# A minibinder against the helical face of a putative intraflagellar transport protein

The binder covered a largely helical surface on a putative intraflagellar transport protein from Bilateria, where leucines, alanines and tyrosines lay among charged residues and beside a short loop.

Target sequence: MVEIDEYQNYDKALGALSEAYKCLTKAKMKNQSLQEEKLAALKHRIGLVKKFVQARRTYDEDSDEAMKQCQVLLEEPELDSAVRIGDVFGMIIEHYARQEDFRKAYSFMEEMRTRIPTVNMAYYINIKTIEGIHKALDIPMGRGMGVKETPGGGHEEEEEEEELEEELEEDESFA

The starting design was a three-helix minibinder of 77 residues: NIAEKIKKELIESAREILETSDPESAERYIETIDELIQDLIELMEEGDEEARKLAKALKEARKEIKKMFKRWRKRNQ

All structures and outcomes here came from computation, and none was measured in an experiment. Each mutant was made from the running best, initially the starting design. Changes always denote binder residues.

## The target loop and the central helices

The first mutant combined E35Q and G47S. Binder Glu35 had formed a salt bridge with target Arg45, while Gly47, in a binder loop, grazed target Lys28 and Met29. The pair was predicted to stabilize the complex and became the running best. Gln35 had no stable partner, and Ser47 added light contact with target Leu24 and Ala27. A closer loop fit may have contributed, although neither change was tested alone.

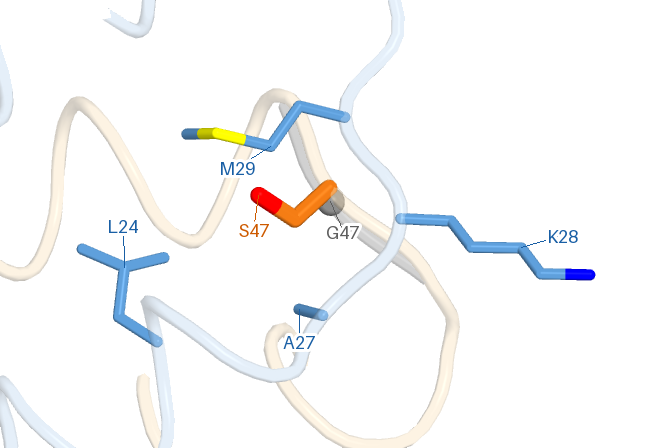
G47S near target Leu24, Ala27, Lys28 and Met29 (blue), with the old residue gray, the new one orange and the old binder laid onto the new pose. Only one of the repeated predictions is pictured each time, with dashes for its possible hydrogen bonds; the discussion ignores those that don't recur across predictions.

L36H replaced a leucine resting on target Leu17 and Ile46, and S47G removed the new loop serine. This mutant was expected to hurt greatly. The binder shifted, and its His36 hydrogen-bonded to target Arg45. A polar ring probably suited this oily patch poorly.

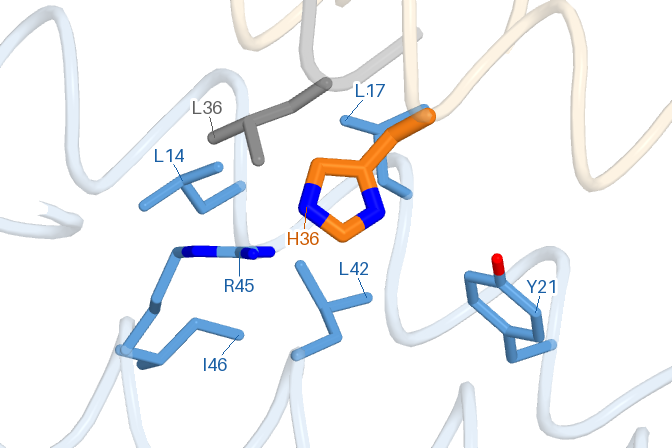
L36H among target Leu17, Leu42, Arg45 and Ile46.

L36V altered the same leucine, alongside E16I and D22A, whose original residues lay against target Asn9 and near target Glu6, respectively. Together they were predicted to destabilize the complex. Binder Val36 and Ile16 kept their partners, but binder Thr20 lost its hydrogen bond to target Asn9. Any relief of repulsion from Glu6 was apparently insufficient.

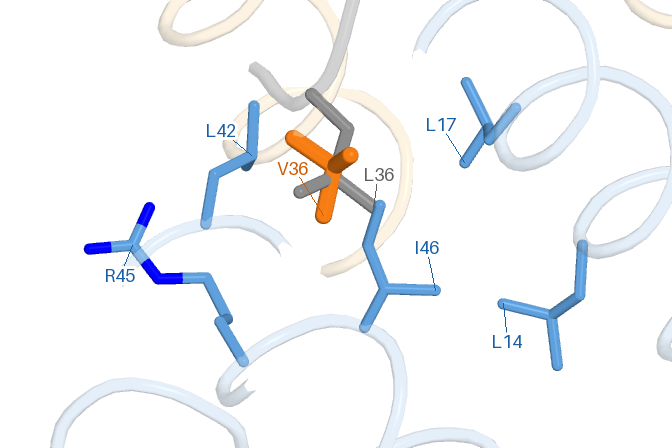
L36V beside target Leu17 and Ile46.

E16N changed the glutamate against target Asn9, and A51K an alanine that brushed target Ala27. A large destabilization was predicted. Binder Lys51 pressed on target Leu24 and Ala27, the binder moved, and a backbone hydrogen bond to target Lys30 disappeared. The longer side chain may have crowded the loop.

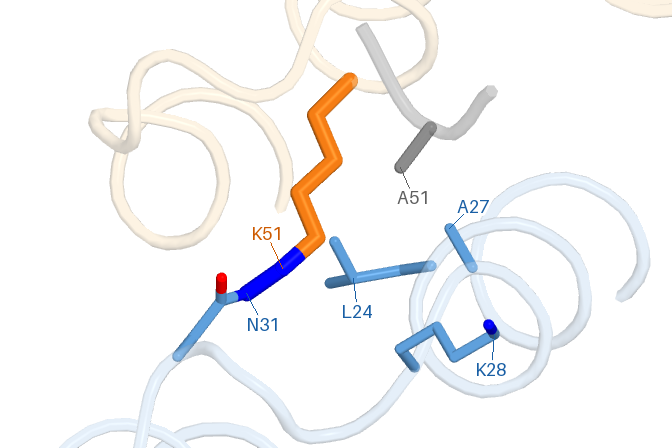
A51K beside target Leu24, Ala27 and Lys28.

R28H, T32D and E46Q came next. Binder Arg28 had paired with target Asp87, Thr32 had touched target Val49, and Glu46 had bonded backbone to backbone with target Lys30. The trio was expected to hurt substantially. In a shifted pose, His28 met target Arg84, Asp32 made only faint contact, and Gln46 hydrogen-bonded to target Gln35. Losing a salt bridge and placing a charge near a valine were both plausible costs.

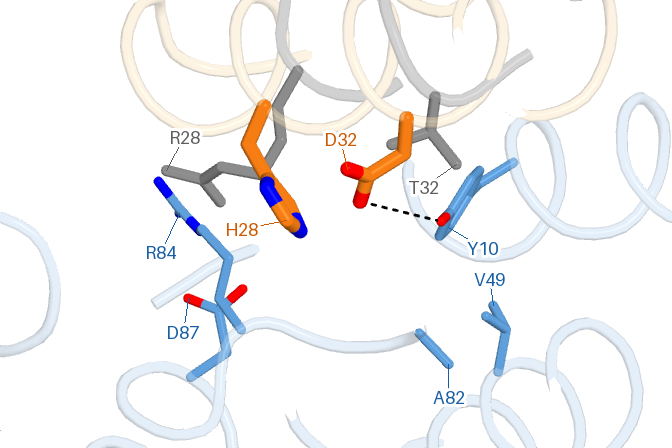
R28H and T32D with target Tyr10, Val49, Arg84 and Asp87.

## The nonpolar strip and its margins

E9Q changed a glutamate that skimmed target Ala16, and M44F a methionine lying on target Ala20 and Leu24. The prediction was a less stable complex. Binder Gln9 settled against Ala16 and Phe44 also reached target Cys23, but binder Asp48 and Leu54 lost contacts. The rigid ring may have displaced its neighbors.

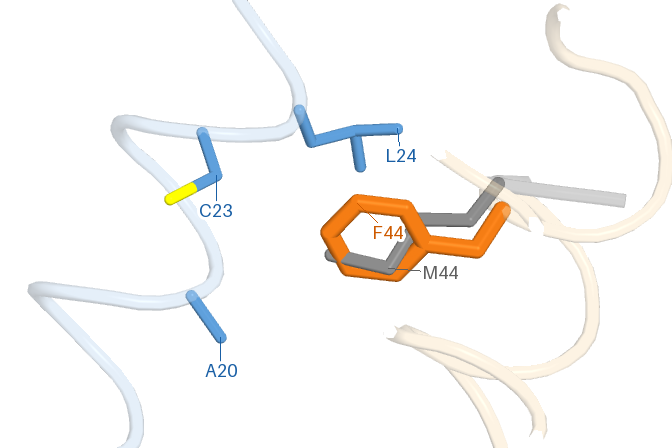
M44F against target Ala20, Cys23 and Leu24.

K5L replaced the salt-bridge partner of target Glu19, while L40F enlarged a leucine seated among target Leu17, Ala20, Tyr21 and Leu42. These changes were expected to hurt. Binder Phe40 extended to target Leu24 and Ile46, but the bridge vanished and binder Leu43 and Met44 lost some packing, perhaps outweighing the gain.

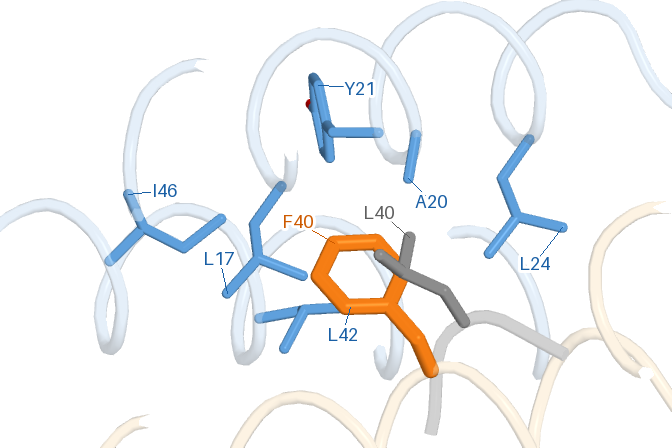
L40F among target Leu17, Ala20, Tyr21, Leu24, Leu42 and Ile46.

Another mutant joined I17T, L43F and L54Y. Binder Ile17 had touched target Asn9 and Tyr10; Leu43, target Leu24, Gln35, Lys38 and Leu39; and Leu54, target Ala20 and Cys23. It was predicted to destabilize the complex. Both new rings kept similar surroundings and Thr17 hydrogen-bonded to target Asn9, but the binder moved, possibly to accommodate the bulk.

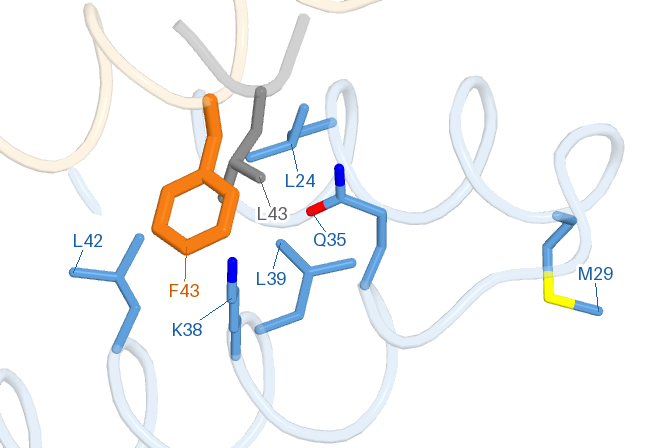
L43F near target Leu24, Lys38, Leu39 and Leu42.

L10F enlarged a leucine on target Ala16 and Leu17, and S47G removed the serine at the target loop. The expected harm was large. Binder Phe10 retained its partners, yet the second binder helix lost contacts with target Tyr7, Tyr10 and Leu42. The ring may have disturbed helix packing, though Gly47 also reached less of the target.

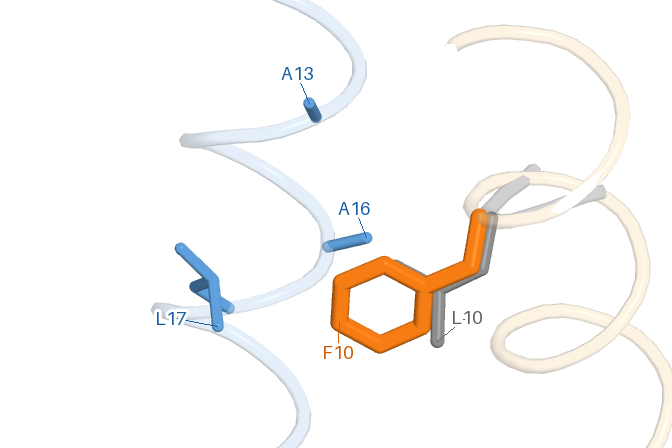
L10F over target Ala13, Ala16 and Leu17.

S13Y, S47V and K70T altered, respectively, a serine on target Lys12 and Ala13, the loop serine, and a lysine without lasting target contact. They were predicted to destabilize the complex strongly. Binder Tyr13 kept its partners and Val47 sat against target Leu24, Ala27 and Lys28, but binder Asp48 lost a hydrogen bond to the Lys28 backbone. Either serine site may have lacked room.

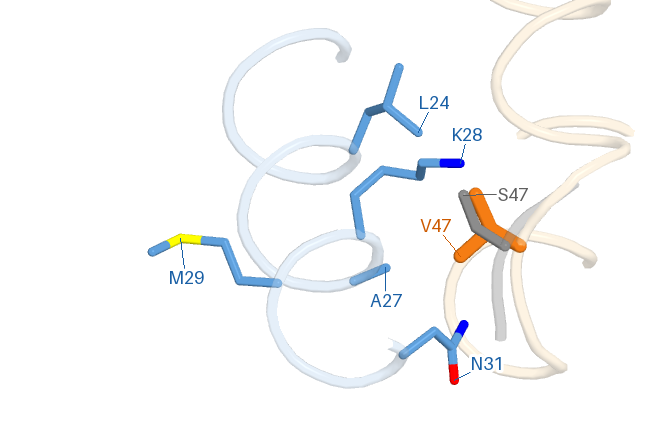
S47V beside target Leu24, Ala27 and Lys28.

L36W replaced the leucine on target Leu17 and Ile46, and Q77S a terminal residue that grazed target Glu170. This pair was expected to hurt severely. Binder Trp36 added contact with target Leu14 and Arg45, while binder Thr32 and Leu40 lost packing. With the histidine and valine mutants, this suggested a site shaped for leucine, although each carried other changes.

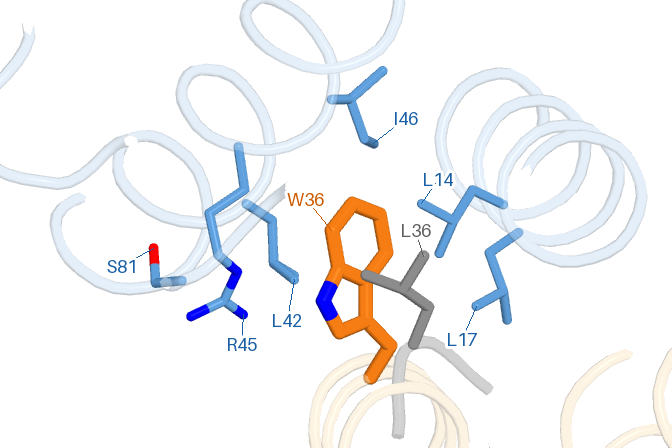
L36W among target Leu14, Leu17, Arg45 and Ile46.

## The charged rim and adjoining packing sites

Y29R replaced a tyrosine lying against target Tyr7 and Tyr10, accompanied by S47G at the loop. The complex was predicted to be much less stable. Binder Arg29 kept those partners and gained a salt bridge to target Glu6, while Gly47 only brushed target Lys28. The contacts did not explain so large a loss.

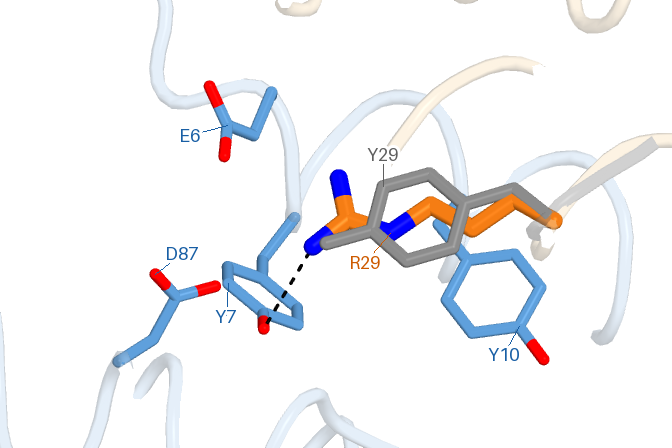
Y29R near target Glu6, Tyr7 and Tyr10, with the old binder laid onto the new pose.

I2K changed an isoleucine lightly touching target Glu19 and Cys23, and T32V the threonine on target Val49. The combination was expected to hurt. Binder Lys2 leaned on Cys23, and Val32 switched to target Tyr10. These small rearrangements offered no clear cause.

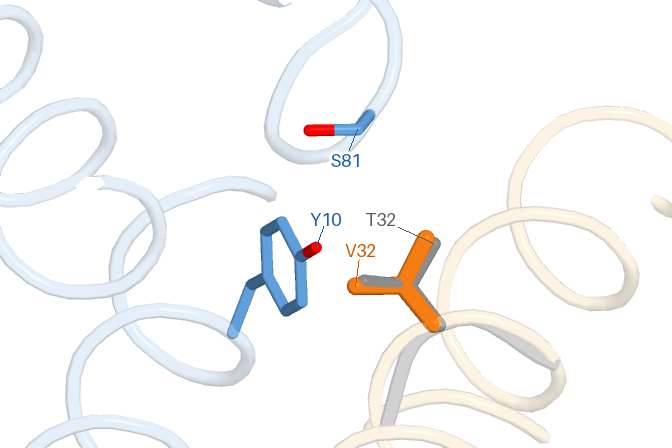
T32V near target Tyr10 and Ser81, with the old binder laid onto the new pose.

L40P replaced the leucine among target Leu17, Ala20, Tyr21 and Leu42, while D48E lengthened an aspartate hydrogen-bonded to the target Lys28 backbone. Severe destabilization was predicted, and the binder could not be placed reliably. Proline, which lacks a backbone amide hydrogen, may have disrupted the second helix.

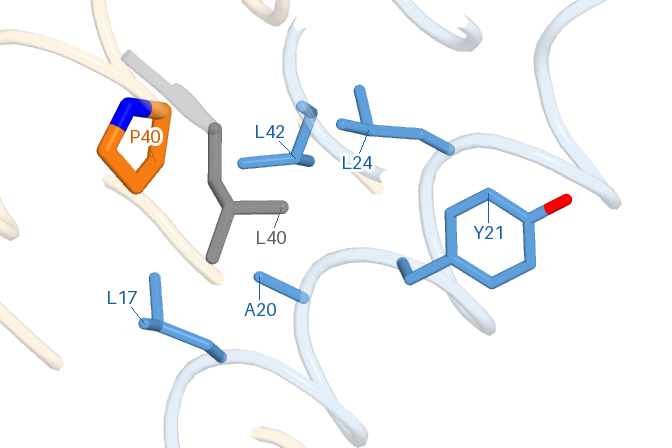
L40P with target Leu17, Ala20, Tyr21 and Leu42.

K5E reversed the charge paired with target Glu19, and L58A shortened a leucine with no consistent target partner. They were expected to hurt considerably. Neither new residue held a target contact. Charge repulsion was one possible cause, and poorer packing within the binder another.

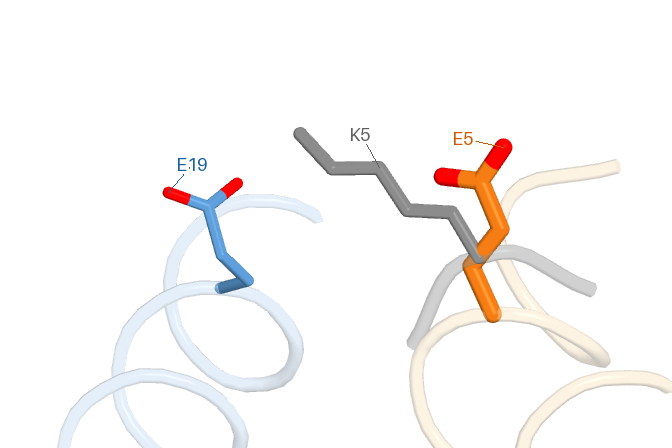
K5E with target Glu19.

S13V, D39L and S47N were made together. Binder Ser13 had rested on target Lys12 and Ala13, Asp39 had touched target Leu42 and formed a salt bridge with Arg45, and Ser47 had skimmed the target loop. The mutant was predicted to destabilize the complex greatly. Its pose was too uncertain to assign contacts, but leucine could not have preserved the bridge, a likely cost.

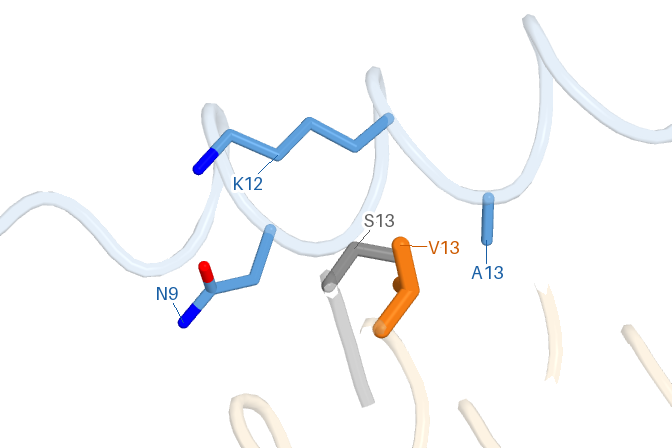
S13V with target Asn9, Lys12 and Ala13.

S25R, Y29A and E46Q changed a serine with no stable partner, the tyrosine on target Tyr7 and Tyr10, and the glutamate bonded to the target Lys30 backbone. This set was expected to help and became the running best. Binder Arg25 lay against target Glu6, though also near the like-charged Arg56. Ala29 still touched target Tyr10, and Gln46 kept the backbone bond. Arginine may have complemented the acidic edge, with alanine making room, but no change was isolated.

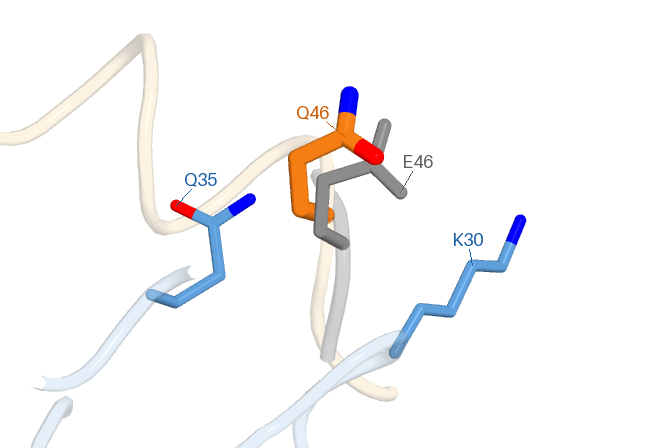
E46Q near target Lys30 and Gln35.

## The whole interface

That mutant was the overall best. It carried S25R, Y29A, E35Q, E46Q and G47S, and was predicted to form a far more stable complex than the starting design.

Final sequence: NIAEKIKKELIESAREILETSDPERAERAIETIDQLIQDLIELMEQSDEEARKLAKALKEARKEIKKMFKRWRKRNQ

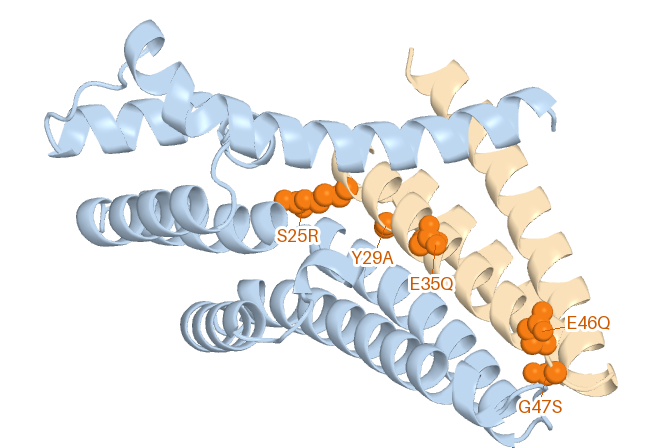
The final complex, with the target pale blue, the binder pale orange and side chains that differ from the start as orange spheres.

Because changes always came in groups, preferences at single positions remained inferences. The predictions favored leucines at binder positions 10, 36, 40 and 43 and methionine at 44, covering the strip around target Leu17, Ala20 and Leu24. Around this core, they favored keeping binder Lys5, Arg28 and Asp39 opposite target Glu19, Asp87 and Arg45, respectively. Serines at binder positions 13 and 47, an aspartate at 48 to bond with the target loop, and arginine at 25 together with alanine at 29 completed the preferred surface. The predictions argued against aromatic bulk along the nonpolar strip, proline in the second helix, crowding at the loop, and removal of those flanking salt bridges.